Nanobody substitutions against a WbuC family cupin

The site on this target, a WbuC family cupin fold metalloprotein from Atopomonas hussainii, posed a mixed chemical problem. A helical stretch rich in alanine and glycine offered a shallow, largely nonpolar surface, while the neighbouring loops presented charged side chains and exposed backbone. A binder had to cover the first and find polar partners for the second. All structures and all gains or losses described here were computed, not measured.

Target sequence: MPVQLLEPALLAELQAQAASNPRGRQHHNLHAMDEPCHRLLVVLTSDTYIAPHAHFSASKAETLLALRGRVGLTLWSADGQVQQRVLLSPEGTLGVDVPPEQFHSLIALDAQCLIFECKAGPYVPLAEHEFAHWAPREGEAGVGEFLAAECAAFAEVLDA

Starting nanobody sequence: QVQLQESGGGLVQAGGSLRLSCAAAGRTDNITFMGWFRQAPGKEREFVGTMFFREGKIYYADSVKGRFIISRDNAKNTVYLQMNSLKPEDTAVYYCAARVIDPEYGRLAFYWGQGTQVTVSS

Structure prediction before any mutation:
Amino acid sequence: MPVQLLEPALLAELQAQAASNPRGRQHHNLHAMDEPCHRLLVVLTSDTYIAPHAHFSASKAETLLALRGRVGLTLWSADGQVQQRVLLSPEGTLGVDVPPEQFHSLIALDAQCLIFECKAGPYVPLAEHEFAHWAPREGEAGVGEFLAAECAAFAEVLDA
Amino acid sequence: QVQLQESGGGLVQAGGSLRLSCAAAGRTDNITFMGWFRQAPGKEREFVGTMFFREGKIYYADSVKGRFIISRDNAKNTVYLQMNSLKPEDTAVYYCAARVIDPEYGRLAFYWGQGTQVTVSS
């Protein structure tokens, strides 16, 4: 693998791609999918939906760093009760290290946010039981309700 | 800043209809969604429905789907909630909500209206 610099031009391109992406987000992998260490950038927008999930493999902890903008992190119990809401930002709580089996979700609290993510490879798609059964999958009818409720909840966190 | 003003609440018999309005004023050109939540006595505020402006998609809570219709008048920055086939369990204070991109640093801000009472008698 050649040396890859995370230059301003790359970041600007990812932002432009996220703005035009129908999913409202853009991933950029710094790794091959079969590598043992996955490192990626993710641009989130105000309408990004990432289904709440947990990784159940003991090796699948993941670290998330908020490099730009504010990100709302919600930690959930397996049955869908909020355990904690955390504001991630470059100027505050920079990131989180999420252990296996911890259900979590993310929303953007700014028009665009940039996240660095590190986790174990190789790539394995989430199993059915790794998705929160109480939350919609991407593209399902409940997505707007989930996002609107989380936005309302984080508005209270930001006011506190 | 954005100010939200609801109107159209009132008393109606079960099976009847009401139309709520929410007018947005102030810095309204960066609204990303507008929608409705409600709060019945002794309950937490719950989602009713919202329109996401980027995609133009409208989402409804299961309890109101097929009975409530959200529409928008872009010229007036107003969102409507047409409530049909009303039931006593729809009795609540209805709140308009909006999410707006603040032009400074691209911050998202969330605003509530003051609420309007809807009472459905059996």

Residues were numbered sequentially along each chain, without an antibody scheme, and all substitutions were in the binder. At the start, binder Phe33, Phe37, Phe47, Phe52, Tyr59, Phe110 and Trp112 lay against the target's helical surface between Ala141 and Ala155. Arg54 in CDR2 reached the backbone of target Ala19 and Asn21, and CDR3 met the loops around target Ser46, Arg70 and Asp110. The starting design served as the initial running best.

Trial 1 set Arg99→Tyr against the running best, and the predicted advantage lay heavily with the running best. This CDR3 arginine had formed a salt bridge with target Asp47, hydrogen-bonded to the Ser46 backbone and touched Cys151. The variant could not be placed reliably on the target. Tyrosine cannot supply the charge pairing, which may have mattered in this arrangement of the loop.

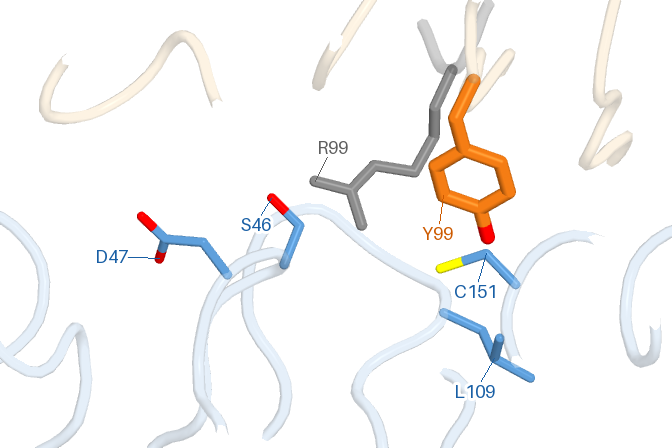
Arg99→Tyr with target Ser46, Asp47, Leu109 and Cys151, showing the old side chain in gray, the new one in orange and target residues in blue. These views use one predicted model apiece and draw its polar contacts as dashes; the text goes by what most predictions agree on, which may be fewer bonds.

In trial 2, Leu108→Asn was predicted to enhance affinity greatly. The CDR3 leucine had rested against target Ser46, Leu109 and Asp110, with its backbone bonded to Arg70 and Leu109. Asparagine stayed against Leu109 and made a hydrogen bond to the Cys151 backbone. Elsewhere, binder Arg54 gained contact with target Thr45, while Phe37 and Phe47 left target Ala148. A small amide plausibly suited the exposed backbone here, although the wider rearrangement may have contributed. Asn108 was carried forward.

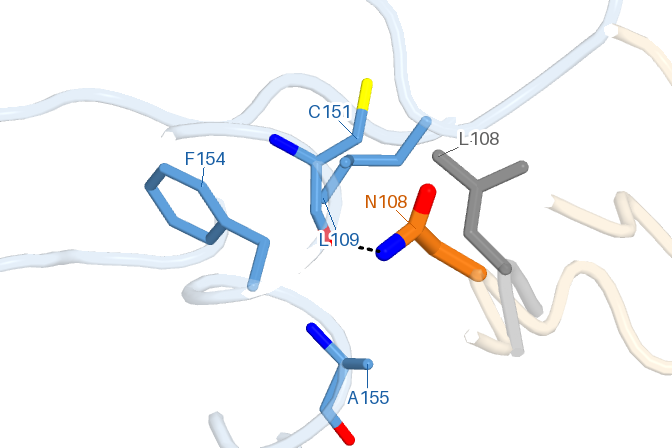
Leu108→Asn with target Leu109, Cys151, Phe154 and Ala155, the old binder superposed on the new pose.

Were the binder to take on Arg54→Lys + Asn108→Asp, as in trial 3, the predicted result would be a large loss of binding. Arg54 had bonded to target Thr45 and the Ala19 backbone and paired with Asp47. No dependable complex emerged for the variant. Lysine keeps the charge but has less scope for hydrogen bonding, and aspartate cannot donate to a backbone carbonyl as asparagine can. Either could have been responsible.

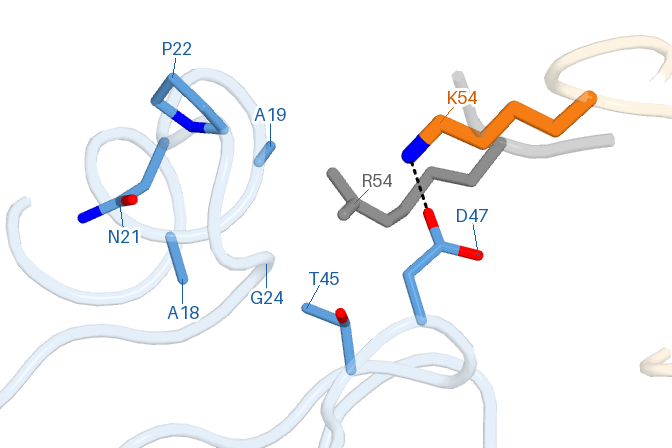
Arg54→Lys with target Ala18, Ala19, Asn21, Pro22, Gly24, Thr45 and Asp47.

As a result of Glu55→Asn + Arg99→Tyr in trial 4, predicted affinity was gained. In CDR2, Glu55 had only leaned on target Pro22, whereas asparagine hydrogen-bonded to its backbone, as Arg54 now did too. Tyr99 kept the arginine's contact with target Cys151 but lost its bonds to the Ser46 and Ala108 backbone. Binder Asn108 now bonded to target Arg70 and the Leu109 backbone.

Unlike in trial 1, the outgoing Arg99 had no salt bridge with target Asp47, which was paired with Arg54, so replacing it may have cost less. The trial did not separate the two substitutions, and both were carried forward.

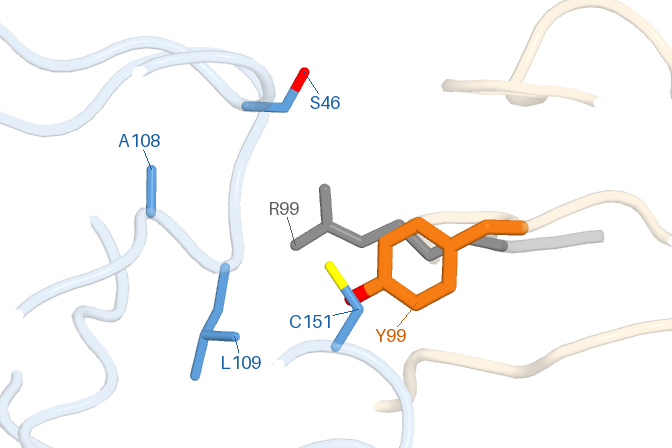
Arg99→Tyr with target Ser46, Ala108, Leu109 and Cys151.

The Arg54→His + Asn55→His variant of trial 5 was predicted to bind far less avidly than the running best. His54 touched target Ala19 and Thr45 but lacked the arginine's hydrogen bonds and its salt bridge with Asp47. His55 gave up the Pro22 bond and found others, to Asp47 and the backbone of Ala18, Ala19 and Asn21. These apparently could not replace a long, charged donor, since histidine is shorter and mostly neutral.

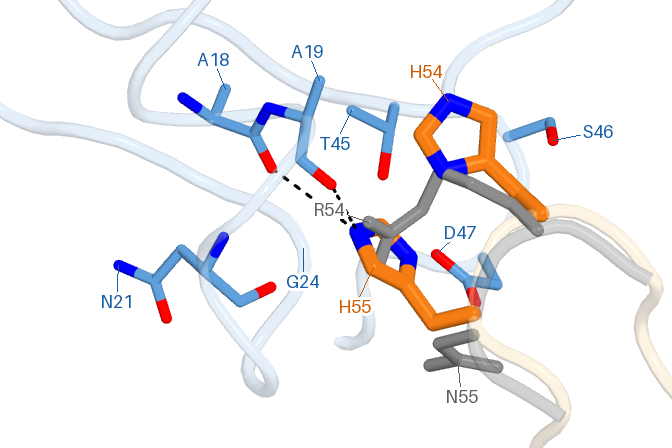
Arg54→His + Asn55→His with target Ala18, Ala19, Asn21, Gly24, Thr45, Ser46 and Asp47.

Trial 6 placed Tyr99→Asn + Ile101→Thr in the binder, which sharply weakened modelled binding. Asn99 only grazed target Ser46 and Cys151, and Thr101 met Ala111 where isoleucine had covered Leu109 and Asp110. The binder shifted, and its Arg54 lost the bond to target Thr45. Smaller, more polar side chains at these two CDR3 positions probably left too little nonpolar surface to hold the pose.

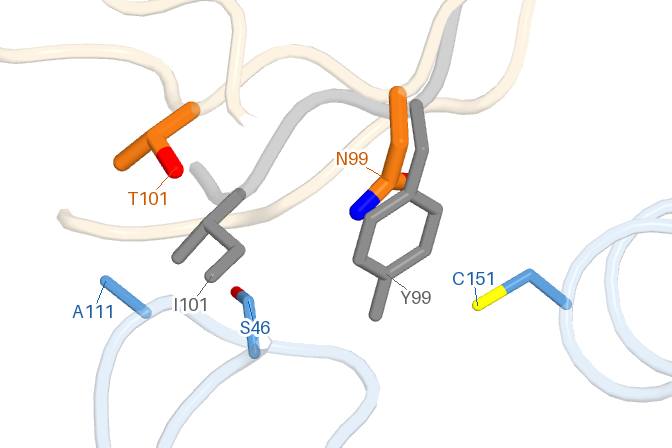
Tyr99→Asn + Ile101→Thr with target Ser46, Ala111 and Cys151, the old binder superposed on the new pose.

Trial 7 compared Thr32→Trp with the running best, and the prediction strongly favored the running best. The CDR1 threonine had just brushed target Ser46, while tryptophan spread across Ser46 and the stretch from Ala108 to Ala111. However, binder Arg54 and Asn55 both lost their bonds to target Pro22, and Ile101 lost contact with target Asp110. The bulky ring seemed to gain its contacts by disturbing more useful ones.

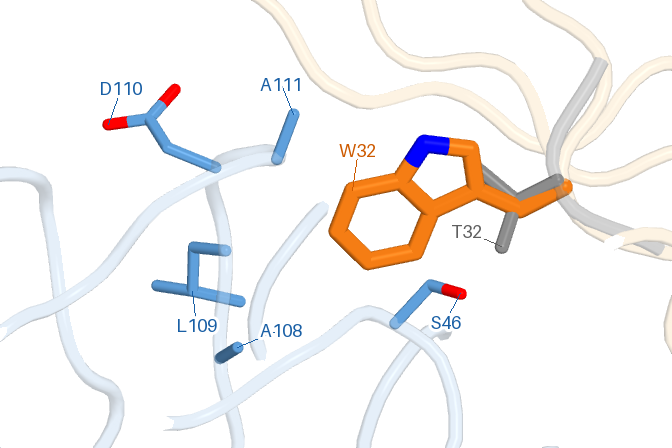
Thr32→Trp with target Ser46, Ala108, Leu109, Asp110 and Ala111.

In trial 8, Phe33→Trp + Tyr59→Ala was predicted to reduce affinity severely. Phe33 in CDR1 had covered target Ala148, and Tyr59 in CDR2 had covered Val143 and Gly144. The variant's position on the target was uncertain. Crowding by the larger ring, or the bare helix left by alanine, could each explain the result.

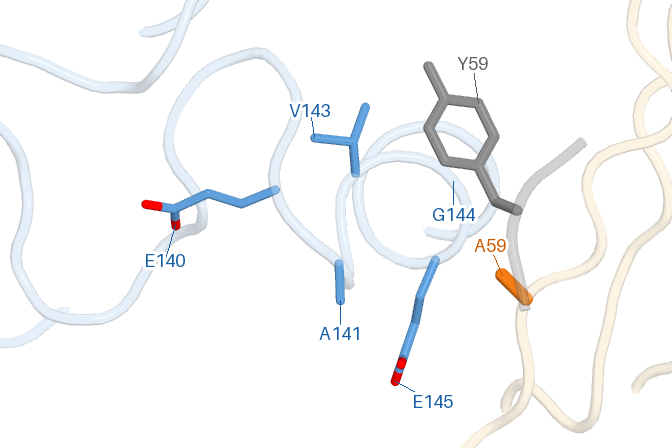
Tyr59→Ala with target Glu140, Ala141, Val143, Gly144 and Glu145.

Giving the binder Asp102→Arg + Asn108→Arg in trial 9 led to a predicted loss of binding. Asp102 in CDR3 had made no lasting contact. Arg102 formed a salt bridge with target Asp110 but also came close to the like-charged Arg70. Arg108 touched target Asp159 and lacked the asparagine's bonds to Arg70 and Leu109, and the binder's Gly106 lost its bond to Arg70 as well. Added positive charge seemed poorly suited to this neighbourhood despite the acids nearby.

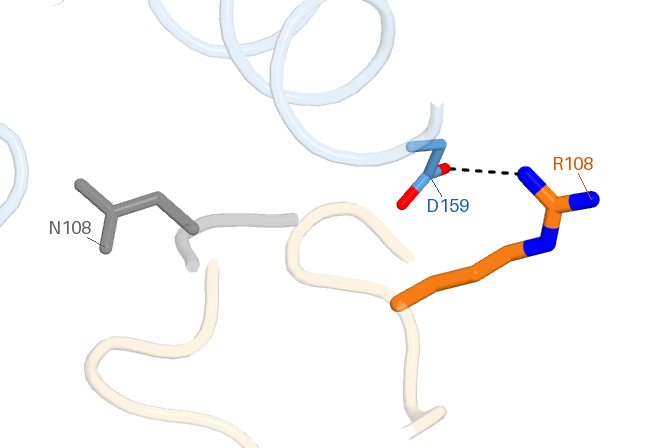
Asn108→Arg with target Asp159, the old binder superposed on the new pose.

With Tyr99→Val + Gly106→Ser in trial 10, much predicted affinity was lost. Tyr99 had lain against target Cys151, and the backbone of Gly106 in CDR3 had bonded to target Arg70. No trustworthy pose was obtained. Valine may have been too short, or serine may have hindered a loop shape that glycine allowed.

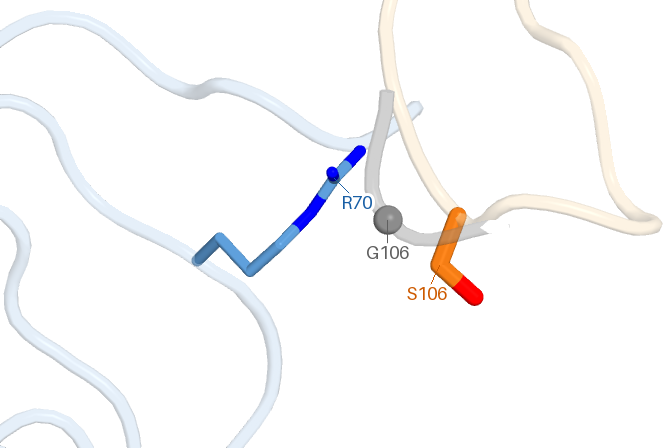
Gly106→Ser with target Arg70, the variant superposed on the earlier design's pose.

The Phe52→Pro + Tyr59→Ile variant of trial 11 was expected to bind much less avidly than the running best. Phe52 had spanned target Asp47 and Leu147, while Tyr59 had covered Val143 and Gly144. With both CDR2 rings gone, the variant found no convincing placement. Neither replacement offers a broad, flat face, and proline may also have distorted the backbone.

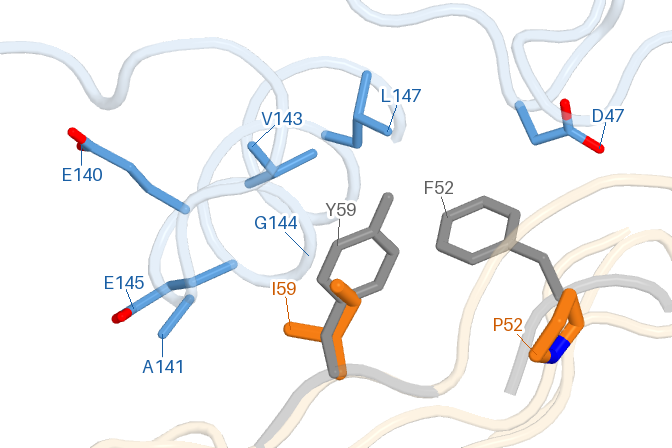
Phe52→Pro + Tyr59→Ile with target Asp47, Glu140, Ala141, Val143, Gly144, Glu145 and Leu147, the variant superposed on the earlier design's pose.

Trial 12 introduced Arg54→Leu + Arg107→Gly, which greatly weakened computed binding. Leucine retained contact with target Thr45 but could make neither the arginine's hydrogen bonds nor its salt bridge, and binder Asn55 moved from target Pro22 to Asn21 and Asp47. Arg107 in CDR3 had only skimmed target Arg70, Leu158 and Asp159, and glycine still skimmed Arg70. The contacts pointed toward position 54, though its effect was not isolated.

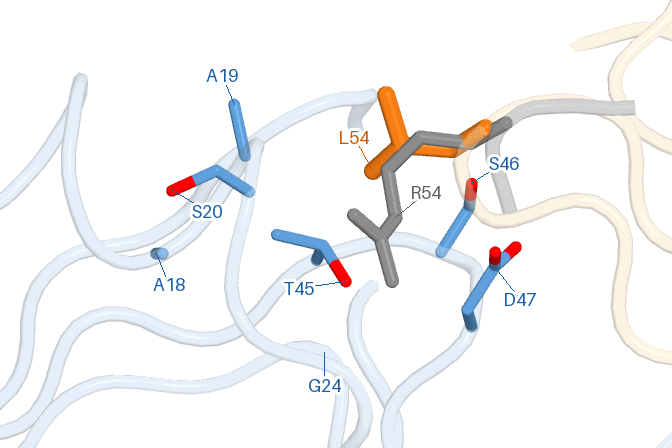
Arg54→Leu with target Ala18, Ala19, Ser20, Gly24, Thr45, Ser46 and Asp47.

Trial 13 set Thr50→Asn + Tyr105→Thr against the running best, and the predicted advantage went to the variant. Thr50 in CDR2 had scarcely reached target Gly144, whereas asparagine sat against it and hydrogen-bonded to its backbone. Glycine leaves the helix backbone accessible, which could suit a short amide. Position 105 in CDR3 had no persistent target contact before or after, but an indirect contribution could not be excluded. Both substitutions were carried forward.

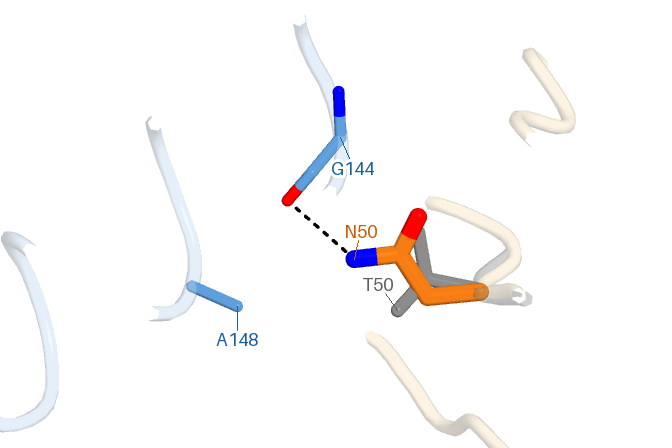
Thr50→Asn with target Gly144 and Ala148.

In trial 14, Phe52→Ser was predicted to reduce affinity greatly. Serine made no stable contact where the ring had spanned target Asp47 and Leu147. The pose moved, binder Asn50 lost target Gly144, and Arg54 lost its bond to target Asn21. This single substitution suggested that the ring both covered the target and held its polar neighbours in position.

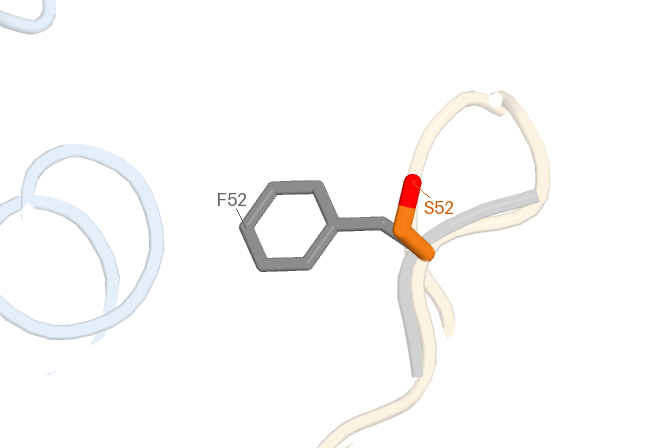
Phe52→Ser, with the old binder superposed on the new pose and no target residue near enough to draw.

Were the binder to take on Tyr99→Gly + Phe110→Pro, as in trial 15, a large loss of binding would be expected. Glycine abandoned target Cys151, and proline reached only Ala152 where the CDR3 phenylalanine had also covered Ala148 and Cys151. Binder Asn108 lost its hold on target Arg70, Leu109 and Leu158. Removing both rings probably uncovered the helix and unsettled the loop between them.

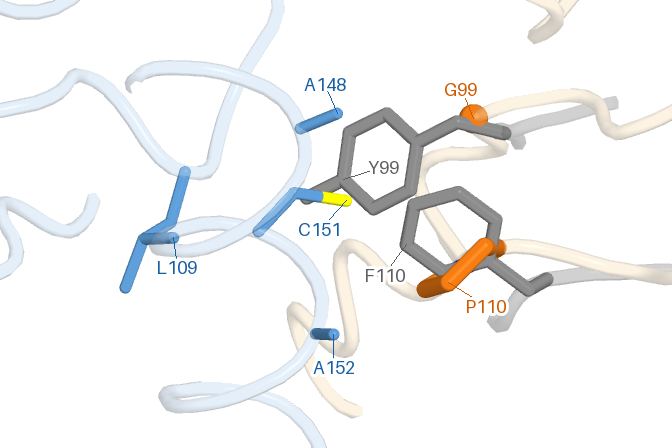
Tyr99→Gly + Phe110→Pro with target Leu109, Ala148, Cys151 and Ala152.

As a result of Tyr99→Arg in trial 16, predicted affinity fell steeply. Tyrosine had rested on target Cys151, and restoring the original arginine left no reliable complex. Set beside trial 1, this showed that the preferred residue depended on the rest of the binder. The reason was uncertain, since arginine had been tolerated alongside Asn108 in trial 2, and the contacts did not explain the difference.

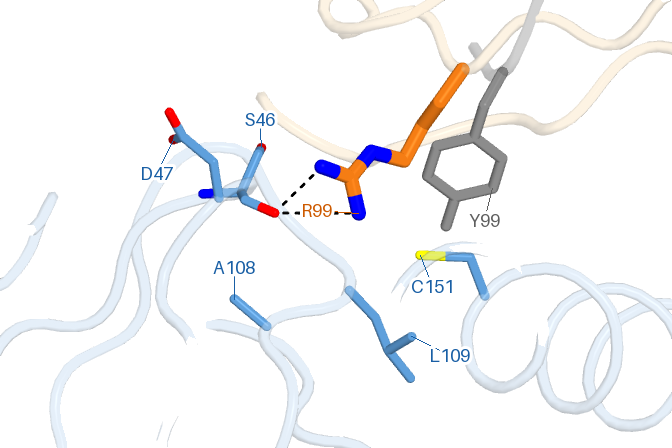
Tyr99→Arg with target Ser46, Asp47, Ala108, Leu109 and Cys151.

The best design overall came from trial 13 and carried Thr50→Asn + Glu55→Asn + Arg99→Tyr + Tyr105→Thr + Leu108→Asn. It was predicted to bind far better than the starting nanobody, and its interface was modelled with confidence.

Final sequence: QVQLQESGGGLVQAGGSLRLSCAAAGRTDNITFMGWFRQAPGKEREFVGNMFFRNGKIYYADSVKGRFIISRDNAKNTVYLQMNSLKPEDTAVYYCAAYVIDPETGRNAFYWGQGTQVTVSS

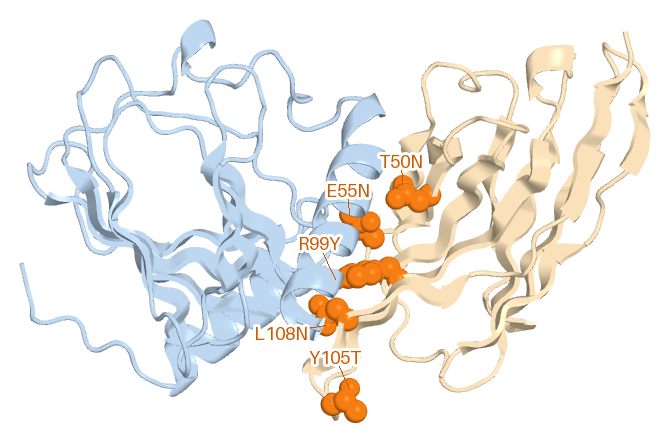
The whole final complex, with the target in pale blue, the binder in pale orange and side chains that differ from the start as orange spheres.

The predictions favored aromatic cover over the target's helical surface, with binder Phe33, Phe47, Phe52, Tyr59, Tyr99 and Phe110 lying along Val143 to Ala152, and nonpolar Ile101 against the target's Leu109 loop. Single substitutions supported Phe52 and Tyr99, the latter only in the later design. At the polar edge, they favored the long, charged Arg54 for target Asp47, Thr45 and the backbone from Ala19 to Pro22. Short amides suited exposed backbone: Asn108 at target Leu109 and the Arg70 side chain, Asn55 at Pro22 and Asn50 at Gly144, although only Asn108 was introduced alone. Binder Gly106 and Arg107 completed the interface at target Arg70 and Asp159.

The predictions disfavored a bulky ring at binder position 32 and, mostly on the evidence of paired substitutions, shrinking the aromatic residues, replacing Arg54, or putting charge at position 108 and more positive charge near target Arg70. New contacts tended to be favored only when the existing CDR2 and CDR3 anchors stayed engaged.